User: This site on the ClpX-type ZB domain-containing protein from Bacilli mixes oily side chains with charged ones. How can a nanobody cover the former without stranding the latter away from water?

The target: MNNELAGLYECFNKDGIALFTDKLIEFINKYEYVFSKFVFKDTLEAIKKFDSIDFYLGTSEDNLEAMVFHYSGQMKKATEEEICYNVIHLIWDIATFMTQEVCPSCQDENLKIASSIDGTKIYKTCDNCLITILNNEFIDRPQEMISATKEQVNKIV

The starting nanobody: QVQLVETGGGLVQAGGSLRLSCATSGFAFSLNHMGWYRQAPGKERELVASITDGGRTNYADSVKGRFTISRDNAKNTISLEMNSLKPDDTAVYYCNILPYRFAIKQNWGQGTQVTVSS

Expert: Mutants let us probe that, though all structures and binding changes here are computed, not measured. Numbering runs sequentially along each chain. Mutations are the binder's, and the residues they contact are the target's.

User: Leu98 and Phe102 in CDR3 have no reliable contacts, since the starting design cannot be placed confidently. Does L98M+F102L hurt binding?

Expert: Yes, predicted binding worsens. The placement stays uncertain, so contacts offer no explanation.

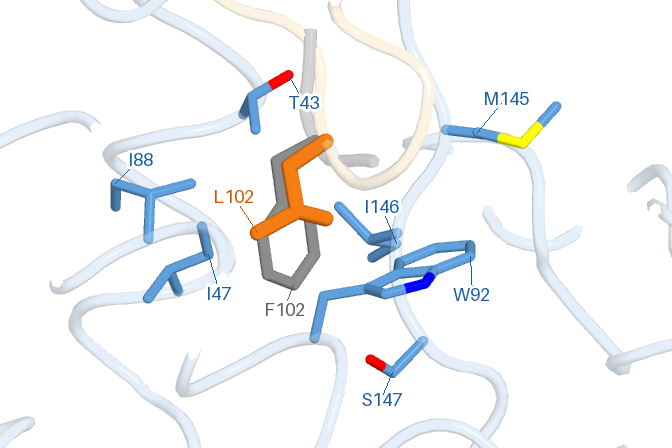
F102L near target Ile47, Ile88 and Trp92, with old side chains gray, new ones orange and target residues blue. Only one of the repeated predictions is pictured each time, with dashes for its possible hydrogen bonds; the text follows the consensus of the predictions, so the two can differ.

User: Would N32L+R101G+A103P+I104W, at CDR1 and CDR3 positions also lacking defined partners, strengthen the grip?

Expert: Yes, the predicted gain is large, and this becomes the working design. Leu32 meets Glu82 and Tyr85, Gly101's backbone hydrogen-bonds to Arg141, and Pro103 rests on Phe40, Gln143 and Met145. Trp104 lies against Phe38, Val39, Cys84, Tyr85 and Ile88. Burying oily surface probably helps, though no mutation earns individual credit.

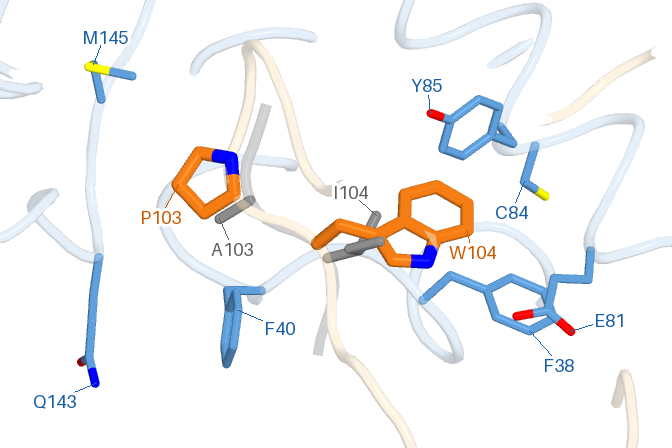
I104W and A103P beside target Phe38, Phe40, Tyr85 and Met145.

User: Between Gly101 on Arg141 and Pro103 on Phe40, Phe102 nestles among Ile47, Phe50, Ile88, Trp92 and Ile146. Does G101S+F102R+P103Y strengthen binding?

Expert: No, predicted binding gets much weaker, and the placement becomes unreliable. Forcing charged arginine into an oily pocket is a plausible cause.

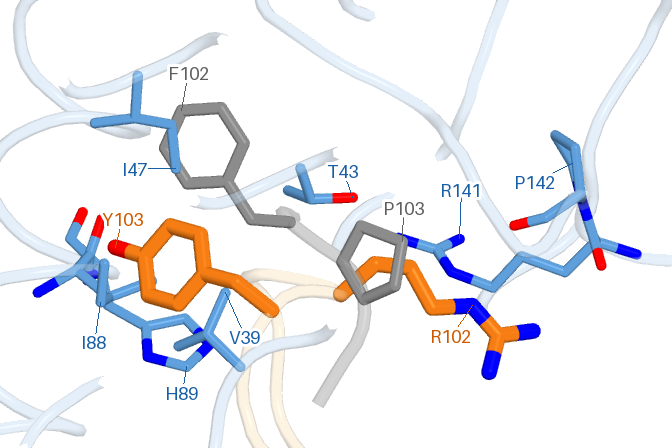
F102R and P103Y, overlaid on the working design's pose, near target Ile47, Ile88 and Arg141.

User: Leu98 touches Tyr85 and Leu130, Tyr100 reaches His89, Trp92, Asp93 and Asp127, Trp104 covers Ile88, and Lys105 contacts Ser36 and Phe38 through Phe40. Does L98Y+Y100I+W104F+K105E hurt?

Expert: Yes, badly, in the prediction. Tyr98 loses the backbone hydrogen bond to Tyr85, Ile100 drops Trp92 and Asp93, Phe104 misses Ile88, and Glu105 leaves Ser36 and Val39. These losses may add up.

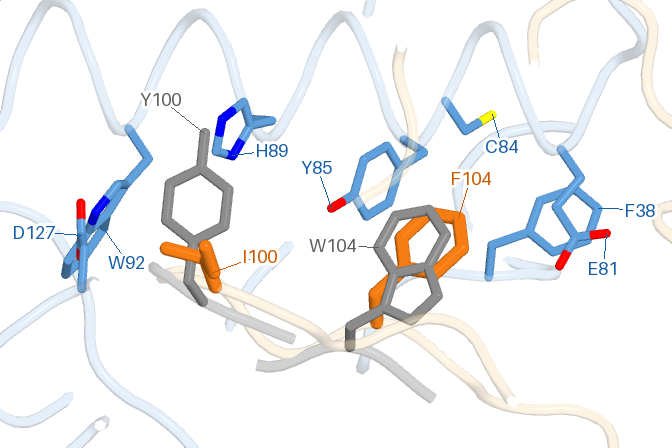
W104F and Y100I among target Phe38, Tyr85, His89 and Trp92.

User: Would L98Y+Y100F+P103T+K105R tighten the grip, given the old contacts with Tyr85, Asp93, Met145 and Ser36, respectively?

Expert: No, the modelled grip weakens greatly. All those contacts disappear, although Tyr98 and Thr103 find backbone hydrogen bonds to Cys129 and Gln143. New polar bonds apparently fail to compensate.

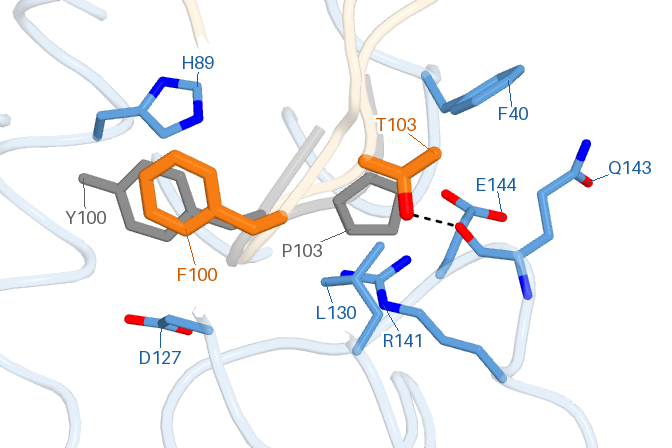
Y100F and P103T near target Phe40, His89 and Gln143.

User: Leu98 rests on Leu130, and Pro103 on Phe40, Gln143 and Met145. Does L98G+P103V strengthen binding?

Expert: No, it is predicted to weaken. Gly98 makes no lasting contact and Val103 misses Met145, suggesting that less oily surface is buried.

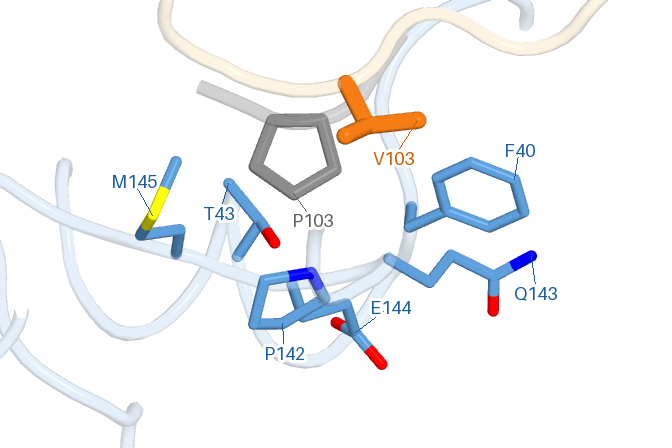
P103V beside target Phe40, Gln143 and Met145.

User: Ala28 grazes Glu82, CDR2's Asp53 hydrogen-bonds to Tyr71, and Pro103 and Trp104 cover the Phe38 to Phe40 stretch. Does A28P+D53S+P103G+W104L hurt?

Expert: Yes, the computed loss is large. Pro28 gains packing around Glu82, but Ser53 releases Tyr71, Gly103 offers only a backbone bond to Phe40, and Leu104 touches just Tyr85 and His89. Leucine may be too small to replace tryptophan.

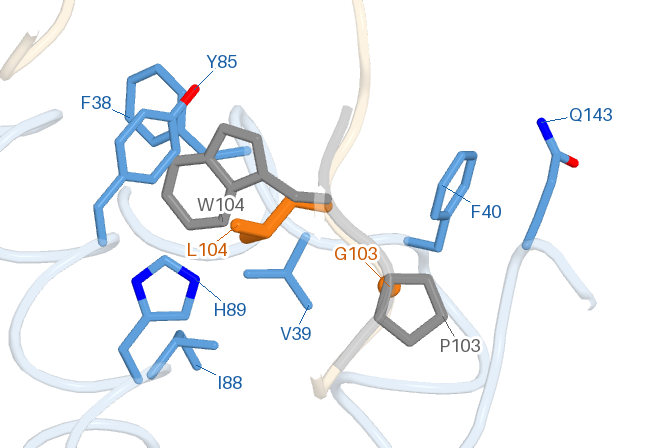
W104L and P103G near target Phe38, Phe40 and Tyr85.

User: Ile97 leans on Glu81 and Tyr85, while Ala28 only brushes Glu82. Would A28Y+I97F strengthen the grip?

Expert: No, the predicted grip weakens. Tyr28 spreads over Gln74, Met75, Ala78 and Glu82, but Phe97 loses Glu81, and binder Asp53 loses Tyr71. The added bulk may displace neighboring loops.

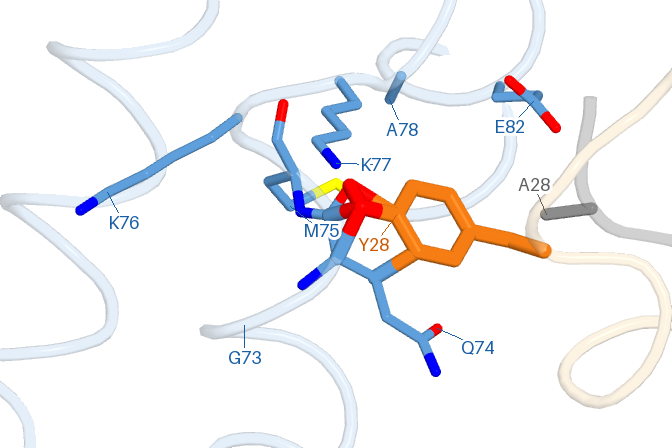
A28Y beside target Gln74, Met75, Ala78 and Glu82.

User: Tyr100 packs against His89, Trp92 and Asp127, and Lys105 bonds to Ser36 and Phe38. Does Y100N+K105R strengthen binding?

Expert: No, predicted binding stays about the same, and the working design stands. Asn100 retains only Asp127, while Arg105 keeps the backbone pairing with Phe38 and packing on Phe40. The lost contacts seem dispensable here.

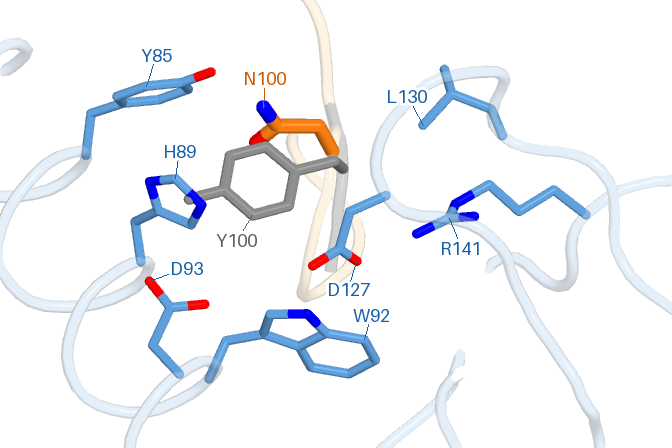
Y100N near target His89, Trp92 and Asp127.

User: Phe27 touches Glu82, Tyr100 touches Trp92, and Pro103 touches Met145. Does F27M+Y100H+P103L hurt?

Expert: Yes, predicted binding falls sharply. Met27 adds Glu81 and Tyr85, His100 bonds to Asp93 and Asp127 but leaves Trp92, and Leu103 loses Met145. Since asparagine was tolerated at 100, losing proline is a likelier cause, though untested alone.

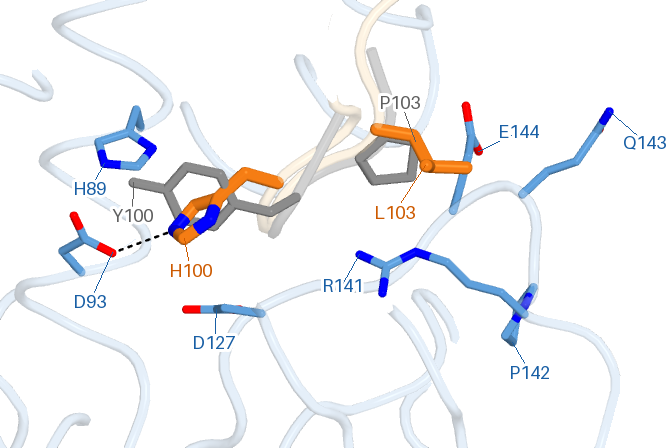
Y100H and P103L near target Asp93, Asp127 and Gln143.

User: Gly101's backbone bonds to Arg141, with Pro103 nearby on Met145. Would G101R+P103G strengthen the grip?

Expert: No, the modelled grip loosens. Arg101 forms a salt bridge with Asp127 but sits near positively charged Arg141, and Gly103 trades packing for a backbone bond to Phe40. Repulsion and a floppier loop could both contribute.

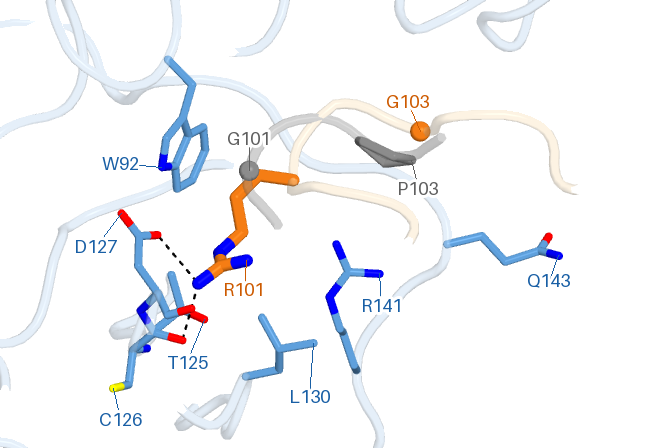
G101R and P103G near target Trp92, Asp127 and Arg141.

User: Asn58 lies against Asn128, and Pro99 against Leu130. Does N58T+P99R strengthen binding?

Expert: No, binding is expected to weaken. Thr58 keeps Asn128, while Arg99 gives up Leu130 and bonds through its backbone to Arg141. Proline's stiffness may be missed.

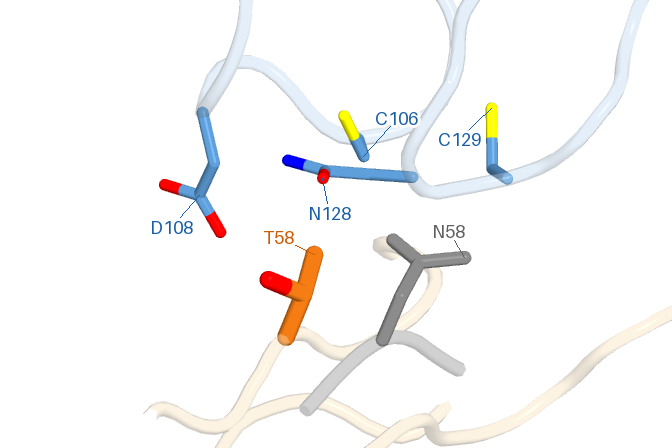
N58T beside target Asp108, Asn128 and Cys129.

User: Tyr100's hydroxyl can reach Asp93, and Phe102 fills the pocket by Ile47 and Trp92. Does Y100F+F102I hurt?

Expert: No, it is predicted to help, making this the working design. Phe100 loses Asp93 but adds Tyr85. Ile102 keeps Ile47, Ile88, Trp92 and Ile146 while shedding Thr43, Phe50 and Ile91, and binder Trp104 gains a hydrogen bond to Glu81. A smaller oily residue may seat the loop better.

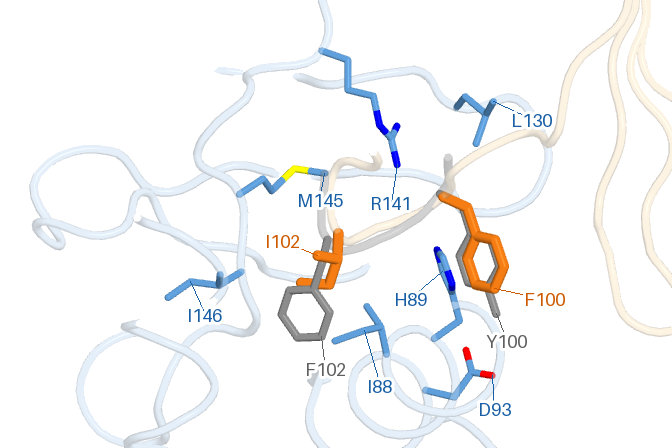
F102I and Y100F near target Ile88, His89 and Ile146.

User: Ala28 now contacts Glu82, Leu31 meets Tyr71 and Gln74, and Leu98 and Pro103 still hold Leu130 and Met145. Would A28K+L31M+L98M+P103I strengthen the grip?

Expert: No, the predicted grip is far weaker, with no dependable placement left to interpret. Every mutant replacing Pro103 has fared worse, though always with other mutations present.

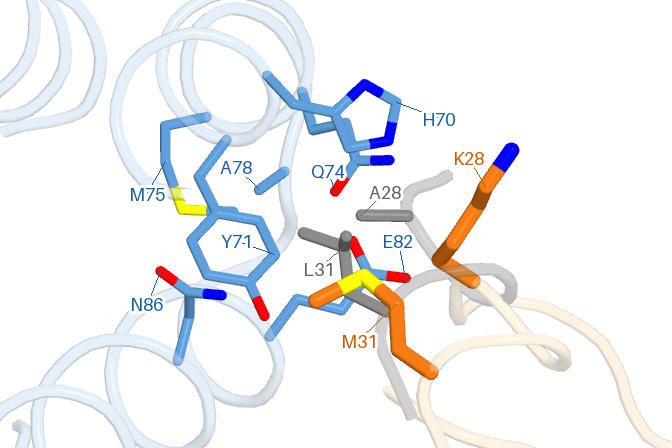
L31M and A28K near target Tyr71, Gln74 and Glu82.

User: With Ala28 on Glu82, Leu98 on Leu130 and Phe100 on His89 and Trp92, does A28K+L98I+F100Y strengthen binding?

Expert: No, predicted binding is essentially unchanged, so the mutations are not kept. Lys28 bonds to Lys77's backbone, Ile98 preserves leucine's contacts, and Tyr100 regains Asp93. The new bonds may barely repay the cost of displacing water.

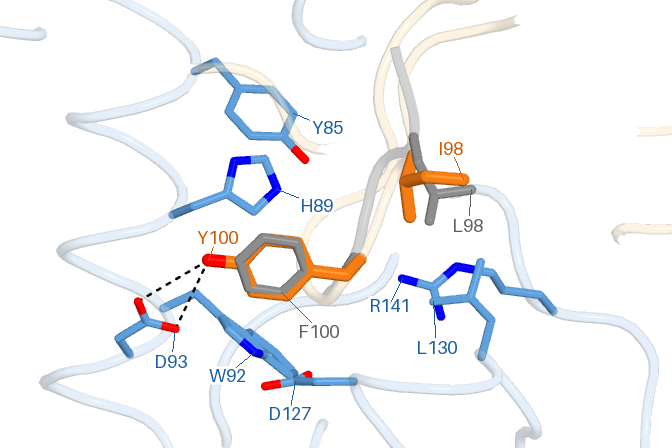
F100Y and L98I near target Tyr85, Asp93 and Leu130.

User: Phe27 only skims Lys77, Thr79 and Glu82, Ala28 sits on Glu82, and Phe100 on His89 and Trp92. Does F27G+A28K+F100Y hurt?

Expert: No, predicted binding improves, and these mutations are kept. Gly27 makes no steady contact, Lys28 bonds to Lys77's backbone and forms a salt bridge with Glu82, and Tyr100 bonds to Asp93. Glycine may free lysine to settle, but this mutant also differs from the previous one in keeping Leu98.

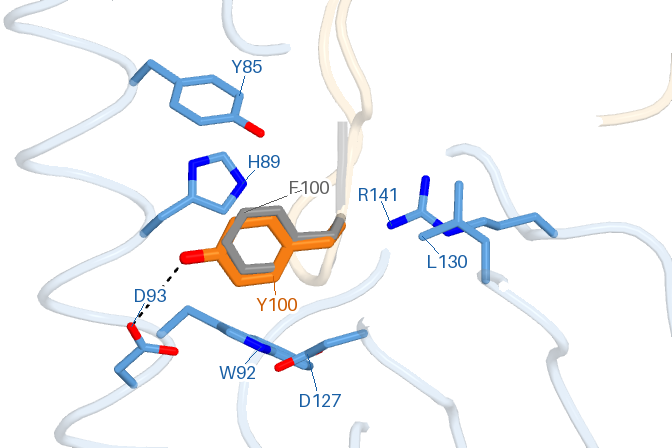
F100Y among target His89, Trp92 and Asp93.

User: Which design comes out best, and what does this target want?

Expert: That last mutant, F27G+A28K+N32L+R101G+F102I+A103P+I104W relative to the start, is predicted to bind far better, with a confidently modelled interface.

Its sequence: QVQLVETGGGLVQAGGSLRLSCATSGGKFSLLHMGWYRQAPGKERELVASITDGGRTNYADSVKGRFTISRDNAKNTISLEMNSLKPDDTAVYYCNILPYGIPWKQNWGQGTQVTVSS

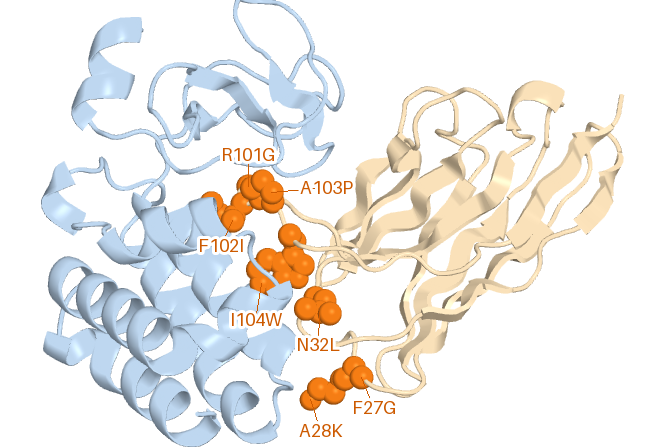
The whole final complex, target pale blue and binder pale orange, with side chains changed from the start as orange spheres.

The predictions favor an oily CDR3 tip: isoleucine at 102 among target Ile47, Ile88, Trp92 and Ile146, proline at 103 against Phe40 and Met145, and tryptophan at 104 between Phe38 and Tyr85. They also favor glycine at 101 beside Arg141, leucine or isoleucine at 98 on Leu130, and lysine or arginine at 105, pairing backbones with Phe38. Position 100 is more forgiving, accepting tyrosine, phenylalanine or asparagine. At the rim, they favor Leu32 on Tyr85, Asp53 bonded to Tyr71, and Lys28, alongside Gly27, facing Glu82.

They discourage charge in the oily pocket, arginine next to Arg141, shrinking Trp104 and replacing either CDR3 proline, though each of these lessons comes from combined mutations.